Designing a minibinder against an Acetobacteraceae exonuclease

An arginine on a loop of the target, a 3'-5' exonuclease from Acetobacteraceae, offers a binder both a positive charge and backbone groups for hydrogen bonding. The site also takes in a helical surface and a loop bearing a tryptophan. All structures and effects on binding described here come from computation, not experiment.

Target sequence: MKGIILDVETTGIDRKDEVIELAISDLEGNILFYSRIKPTVSMSSGATRLNGITDNMLKNEPSIIEVLQKIEPIVRDADKIYCWSSDFVIHKLIKSAHAMNDDFEIIKLIRKRIVDVRSIVNYDDRCWPRMDAVAYNYGIEWEGKRYSSVNDFLVISKLIKALKGDKNISYAFD

Starting minibinder, 63 residues: QLEKMGYNADDFTLEDIAPLDHIAHHNPEYNKDILELLEEVKGKVTPEMRESYDKLVHYLESQ

The two are predicted to dock like this:
Amino acid sequence: MKGIILDVETTGIDRKDEVIELAISDLEGNILFYSRIKPTVSMSSGATRLNGITDNMLKNEPSIIEVLQKIEPIVRDADKIYCWSSDFVIHKLIKSAHAMNDDFEIIKLIRKRIVDVRSIVNYDDRCWPRMDAVAYNYGIEWEGKRYSSVNDFLVISKLIKALKGDKNISYAFD
Amino acid sequence: QLEKMGYNADDFTLEDIAPLDHIAHHNPEYNKDILELLEEVKGKVTPEMRESYDKLVHYLESQ
């Protein structure tokens, strides 16, 4: 069974906002793919404040269609694609691809294999936990800037390792 | 305001729950607005969206 980790950043929180950063790693946190993505909408000021990415930094970056084509071999080779908040990730990938009239073939494959790490974590609360709260409970900290897909997948990698060692949860990875 | 961000009751769909959940977890200043929207669309909630809808409402009410 081959697993990978996927993380994205967006132009903002509005309904129309799109993906502007996509990163893939193996389960050990080694980078397999990284790209920024030129959106069809502008960066919100709020998003730029959090991630430091501006419209000017994105103007010469590849489109979502080009990025999806580039990651296709990686996605096809993976049995499981781990992420935090899978419904959000898929939703935003679809928003970006729809803006470019893509046929969603690669996104459908991602959706079929995607595993939401939130679904593995057992909390007493009957709601989705925050990633930083779960990471803190396992003694995991970001080693770099928050709201960077590369730094986010490093935390997810460490969290997956910790969860595999938890006797109450480890069966979820079988 | 959520309407300015494109979120409203008239065209609410299952696709809106995930981004609203994302906002609730990262931008708590919108929590009241999101809860009001979710209450307004309560009658539109389908079996497919029930679990996601209930989790988001529960999260917001616990904040």

The binder's N-terminal loop lies along target I13, D14 and R15, its first helix runs from target F88 and H91 to R118 and W128, and its third helix meets target R126 to W128. Each candidate makes one substitution in the parent sequence, the best design so far, and is compared with it.

Candidate 1. With D to S at position 21, the modelled interface deteriorates sharply. The parent's D21, in the first helix, forms a salt bridge with target R118. Serine is shorter and neutral, and the variant has no reliable pose, which suggests that the charge pair helps hold the binder in place.

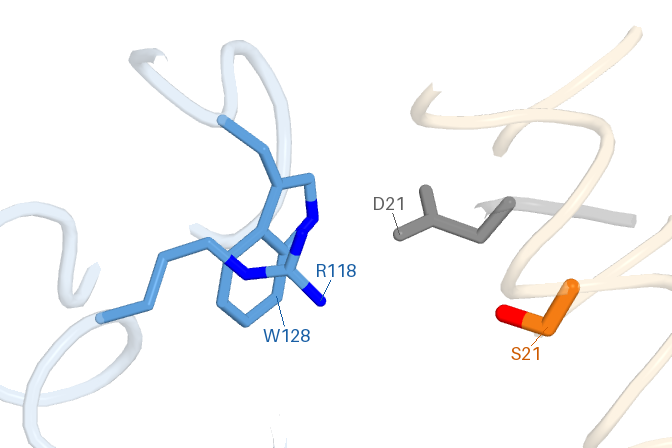
D to S at position 21 near target R118 and W128, with the old side chain gray, the new one orange and target residues blue. Throughout, dashed lines are the polar contacts of just the one model drawn; only those that persist from model to model count as bonds in the text.

Candidate 2. H to L at position 25 makes the modelled interface deteriorate severely. This first-helix histidine rests against target W128 and R130 and hydrogen-bonds to the W128 backbone. Leucine has no polar side-chain atoms for such a bond, a plausible reason that no dependable complex emerges.

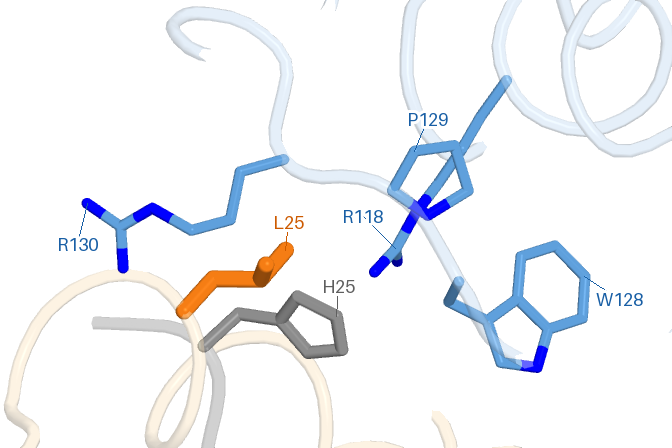
H to L at position 25, with target R118, W128, P129 and R130.

Candidate 3. After D to G at position 21, the modelled interface deteriorates greatly, and the binder's placement is uncertain. Glycine leaves nothing to pair with target R118 and may also loosen the helix.

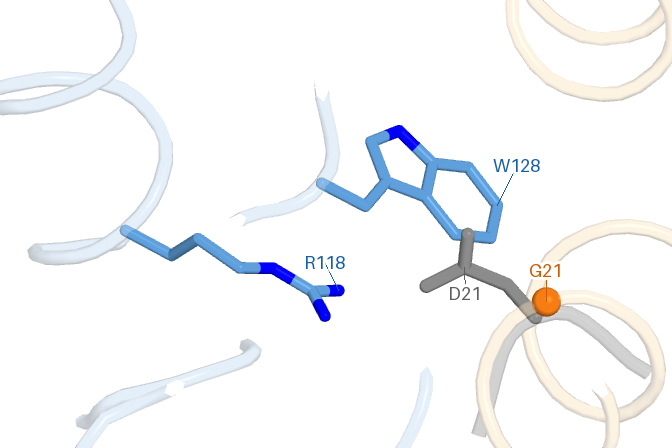
D to G at position 21, with target R118 and W128.

Candidate 4. D to Q at position 21 also causes the modelled interface to deteriorate sharply, with no trustworthy pose. Glutamine can form hydrogen bonds but is uncharged, so polarity alone seems a poor replacement for the salt bridge to target R118.

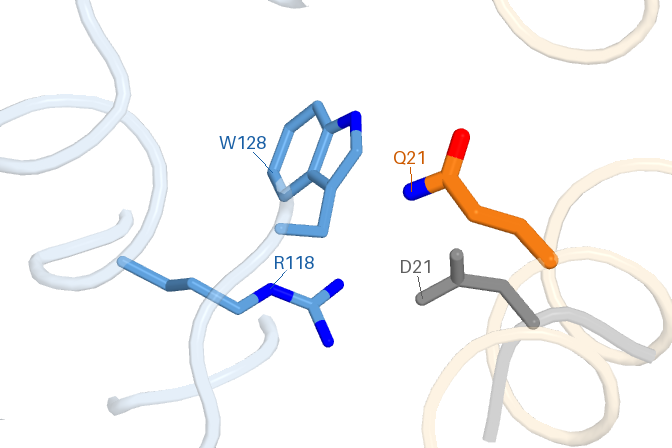
D to Q at position 21, with target R118 and W128.

Candidate 5. Given D to Y at position 21, the modelled interface deteriorates badly. An aromatic ring can in principle stack against an arginine, but trading the salt bridge with target R118 for that possibility leaves the pose unresolved.

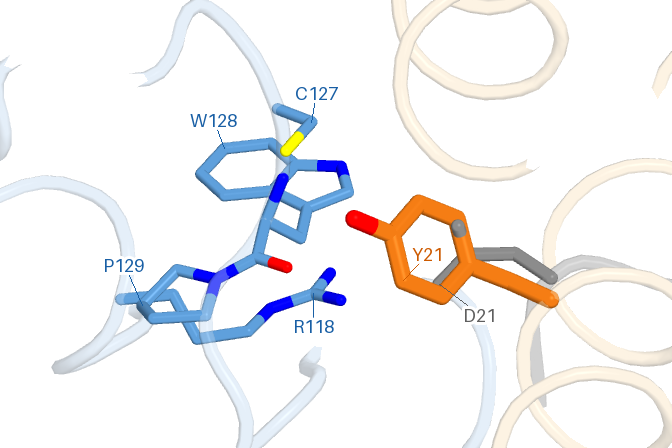
D to Y at position 21, laid onto the parent's pose, with target R118, C127, W128 and P129.

Candidate 6. Y to R at position 7 brings a steep deterioration of the modelled interface. Binder Y7, in the N-terminal loop, lies against target D14 and R15 and hydrogen-bonds to the backbone of I13 and R15. Arginine may fit that space poorly or be repelled by target R15, though the pose is too uncertain to tell.

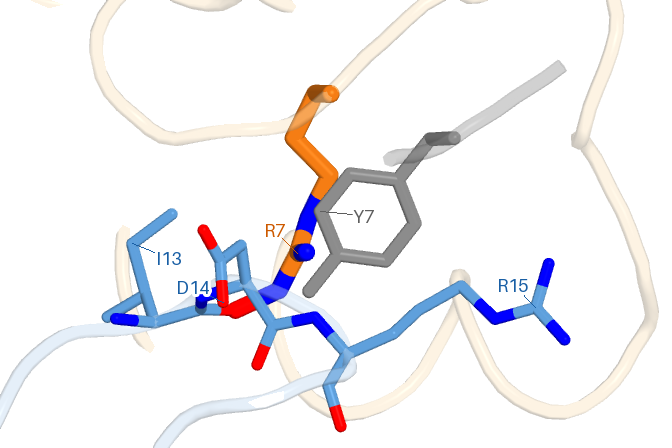
Y to R at position 7, with target I13, D14 and R15.

Candidate 7. With D to F at position 21, the modelled interface deteriorates heavily and no credible pose remains. The replacements tried here range from tiny to bulky and from polar to hydrophobic, yet all remove the negative charge facing target R118, making that loss the likeliest shared cause.

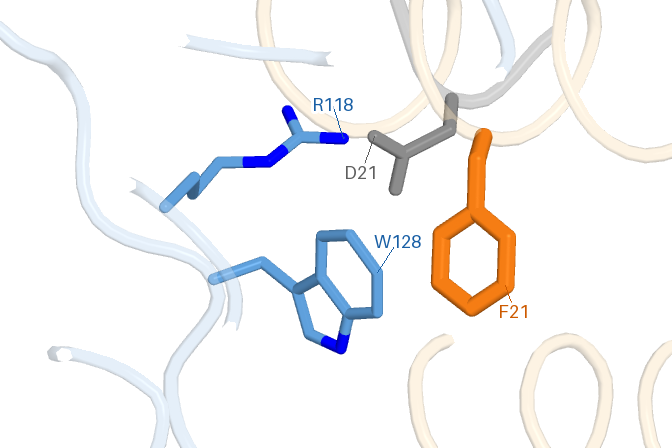
D to F at position 21, with target R118 and W128.

Candidate 8. For N to P at position 27, the modelled interface deteriorates sharply, leaving the docking in doubt. Binder N27 sits in a loop and only grazes target I13, so its contacts explain little. Proline may distort the turn between the first and second helices.

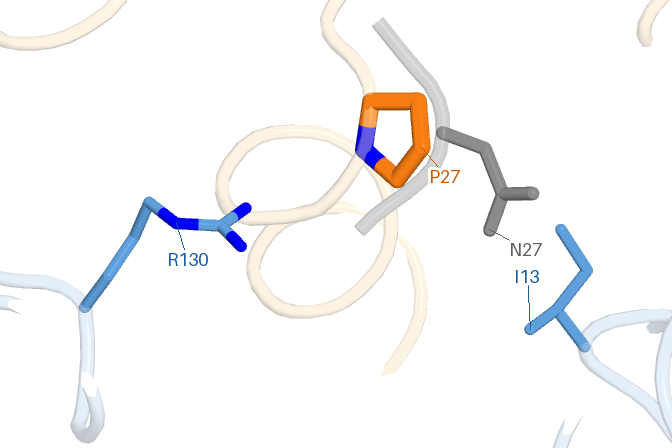
N to P at position 27, with target I13 and R130.

Candidate 9. N to D at position 27 makes the modelled interface deteriorate, though less than proline does. Aspartate brushes target I13 just as asparagine does, but elsewhere binder D11 loses its salt bridge with target R15. The effect may therefore be indirect, through a shift in how the binder sits.

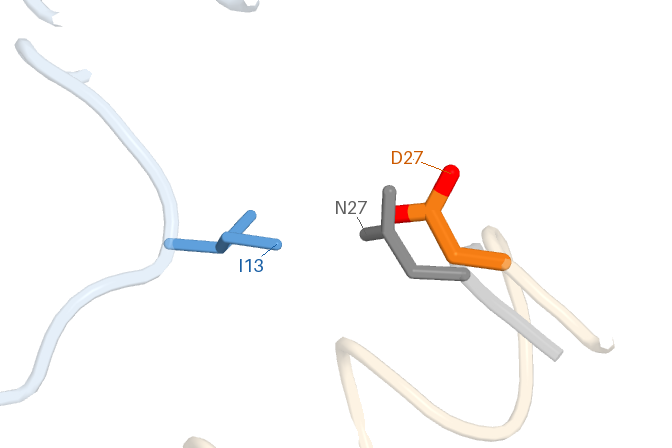
N to D at position 27, with target I13.

Candidate 10. With P to D at position 19, the modelled interface improves. Proline, in the first helix, merely leans on target H91, whereas aspartate hydrogen-bonds to H91 and forms a salt bridge with target K92. An acid probably suits this basic patch, and removing proline may also help the helix. Elsewhere, binder Y7 and K55 gain hydrogen bonds to the backbones of target D14 and D125, respectively, while binder E15 exchanges its backbone hydrogen bond to H91 for simple packing. This candidate becomes the parent sequence.

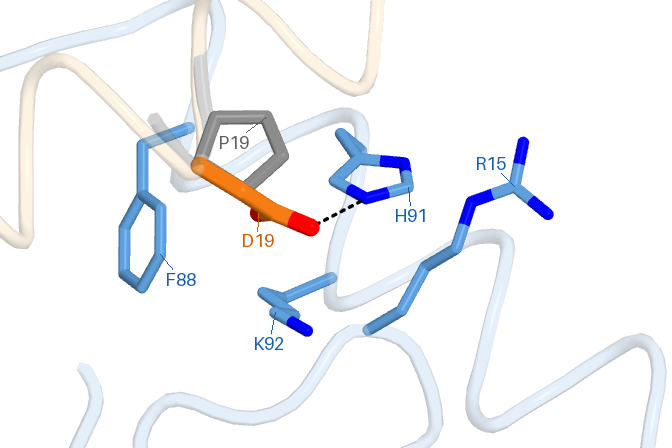
P to D at position 19, with target R15, F88, H91 and K92.

Candidate 11. After A to K at position 18, the modelled interface deteriorates severely. The first-helix alanine touches target D87, so lysine might seem a natural partner, but the variant finds no convincing pose. Its long, charged side chain may be hard to accommodate near target H91 and K92.

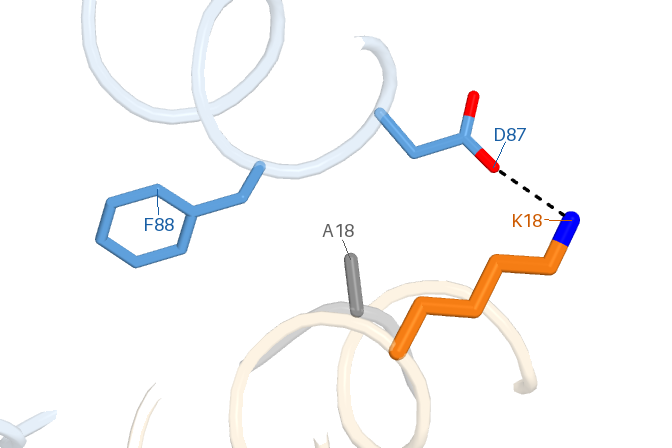
A to K at position 18, with target D87 and F88.

Candidate 12. E to R at position 15 leads the modelled interface to deteriorate. The glutamate, in the binder's first helix, rests against target H91. Arginine keeps that contact and reaches target I94, but brings its positive charge close to target R111. Repulsion may outweigh the added packing, and the hydrogen bonds from binder Y7 to target D14 and binder K55 to target D125 also disappear.

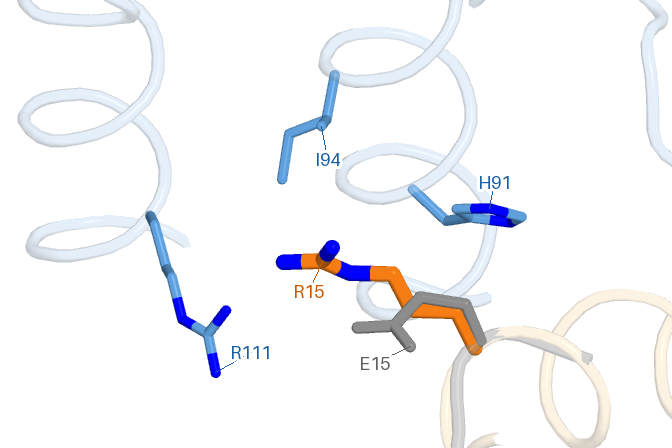
E to R at binder position 15, with target H91, I94 and R111.

Candidate 13. With Y to M at position 7, the modelled interface deteriorates greatly, and the pose is unreliable. Binder Y7 now hydrogen-bonds along the backbone of target I13, D14 and R15. Since neutral methionine fares badly as arginine does, the common problem is probably the loss of tyrosine's ring and hydroxyl.

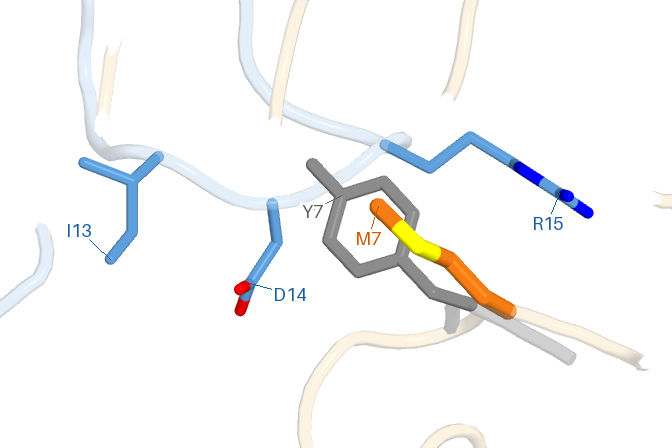
Y to M at position 7, with target I13, D14 and R15.

Candidate 14. G to N at position 6 produces a large deterioration of the modelled interface, with no secure placement. The glycine hardly contacts target R15, so direct interactions offer little explanation. It may allow a backbone bend that positions binder M5 and Y7.

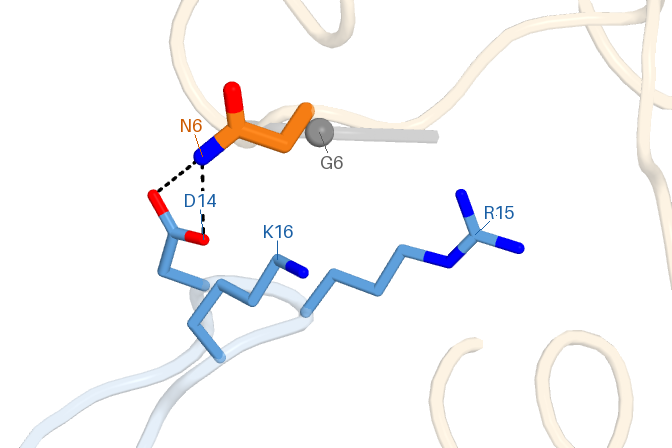
G to N at position 6, with target D14, R15 and K16.

Candidate 15. On substituting M to I at position 5, the modelled interface deteriorates sharply. Both side chains, in the N-terminal loop, nestle against target I13 and D14, and the backbone hydrogen bond with target R15 persists. The contacts do not explain the drop, although branched isoleucine may fit less comfortably than flexible methionine.

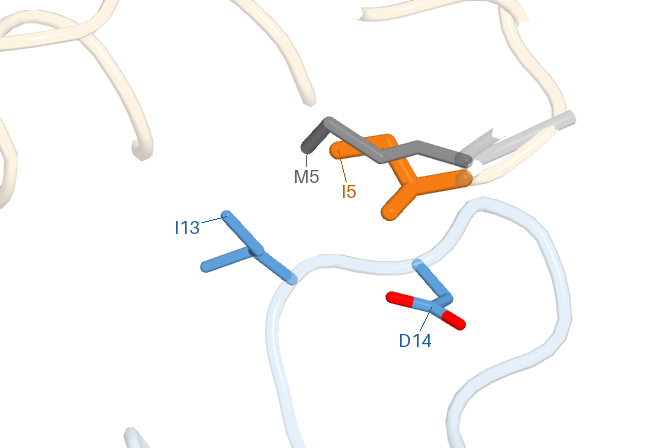
M to I at position 5, with target I13 and D14.

Candidate 16. Y to S at position 59 makes the modelled interface deteriorate. In the parent, this third-helix tyrosine lies against target R130, whereas serine only skims target C127 and W128. Binder K55 also loses its hydrogen bond to target D125. New packing of binder D21 against target W128 and binder N27 against target I13 apparently fails to compensate.

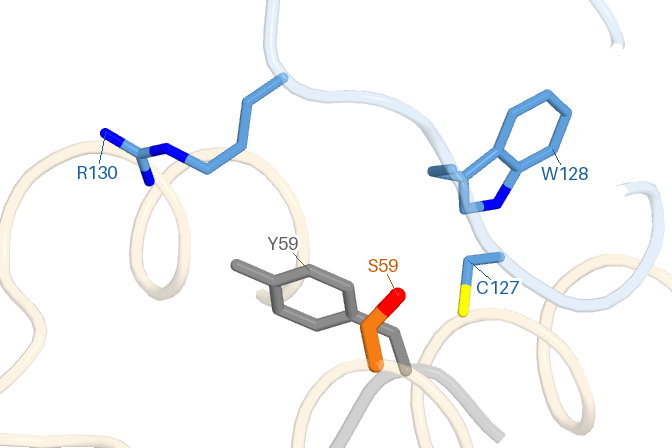
Y to S at position 59, with target C127, W128 and R130.

Candidate 17. With A to Y at position 18, the modelled interface improves. Tyrosine keeps alanine's contact with target D87 and extends to H91, against which binder D19 now packs too. The position evidently has room for a large residue, and a neutral ring seems to suit it better than lysine's charged chain. This substitution is kept.

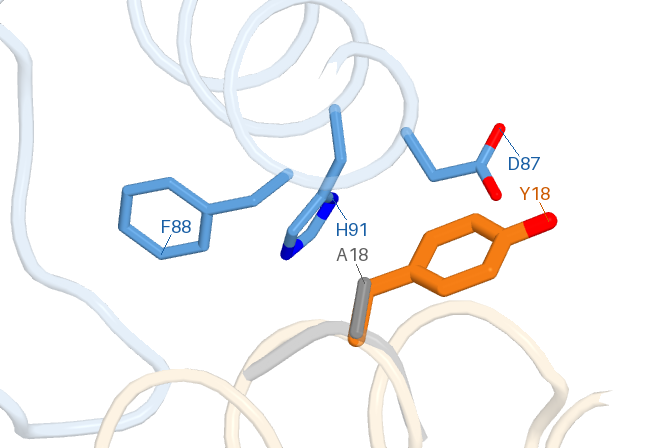
A to Y at position 18, with target D87, F88 and H91.

Candidate 17 is the best design overall, combining P to D at position 19 with A to Y at position 18. Its modelled interface is confidently predicted and greatly improved over the starting one.

Final sequence: QLEKMGYNADDFTLEDIYDLDHIAHHNPEYNKDILELLEEVKGKVTPEMRESYDKLVHYLESQ

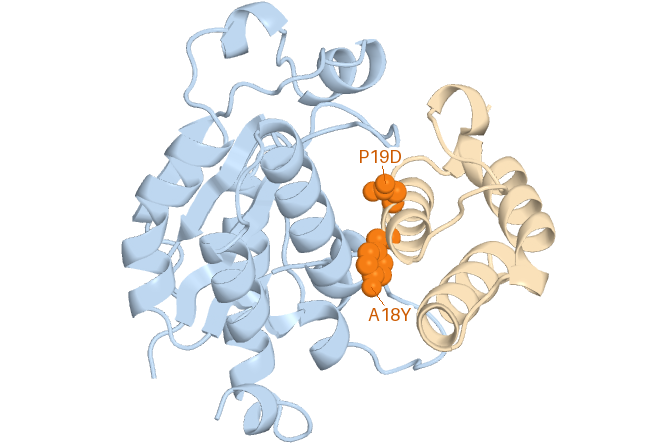
The final complex, with the target pale blue, the binder pale orange and the side chains that differ from the start as orange spheres.

Against this target, the predictions favor acids facing its basic residues: binder D21 at target R118, and binder D19 at target H91 and K92. Binder D11 and D16 likewise pair with target R15, though neither is tested by substitution. Along target I13 to R15, the models prefer methionine, glycine and tyrosine at binder positions 5, 6 and 7. They also favor an aromatic ring at position 18 beside target D87 and H91, a hydrogen-bonding histidine at 25 beside target W128, and a bulky tyrosine at 59 near target C127 and R130.

The predictions argue against neutralizing binder position 21, placing positive charge at 7, 15 or 18, shrinking 59, or replacing N27 with proline or aspartate. Even binder loop residues that scarcely meet the target, such as G6 and N27, appear to matter, perhaps by holding their neighbours in position.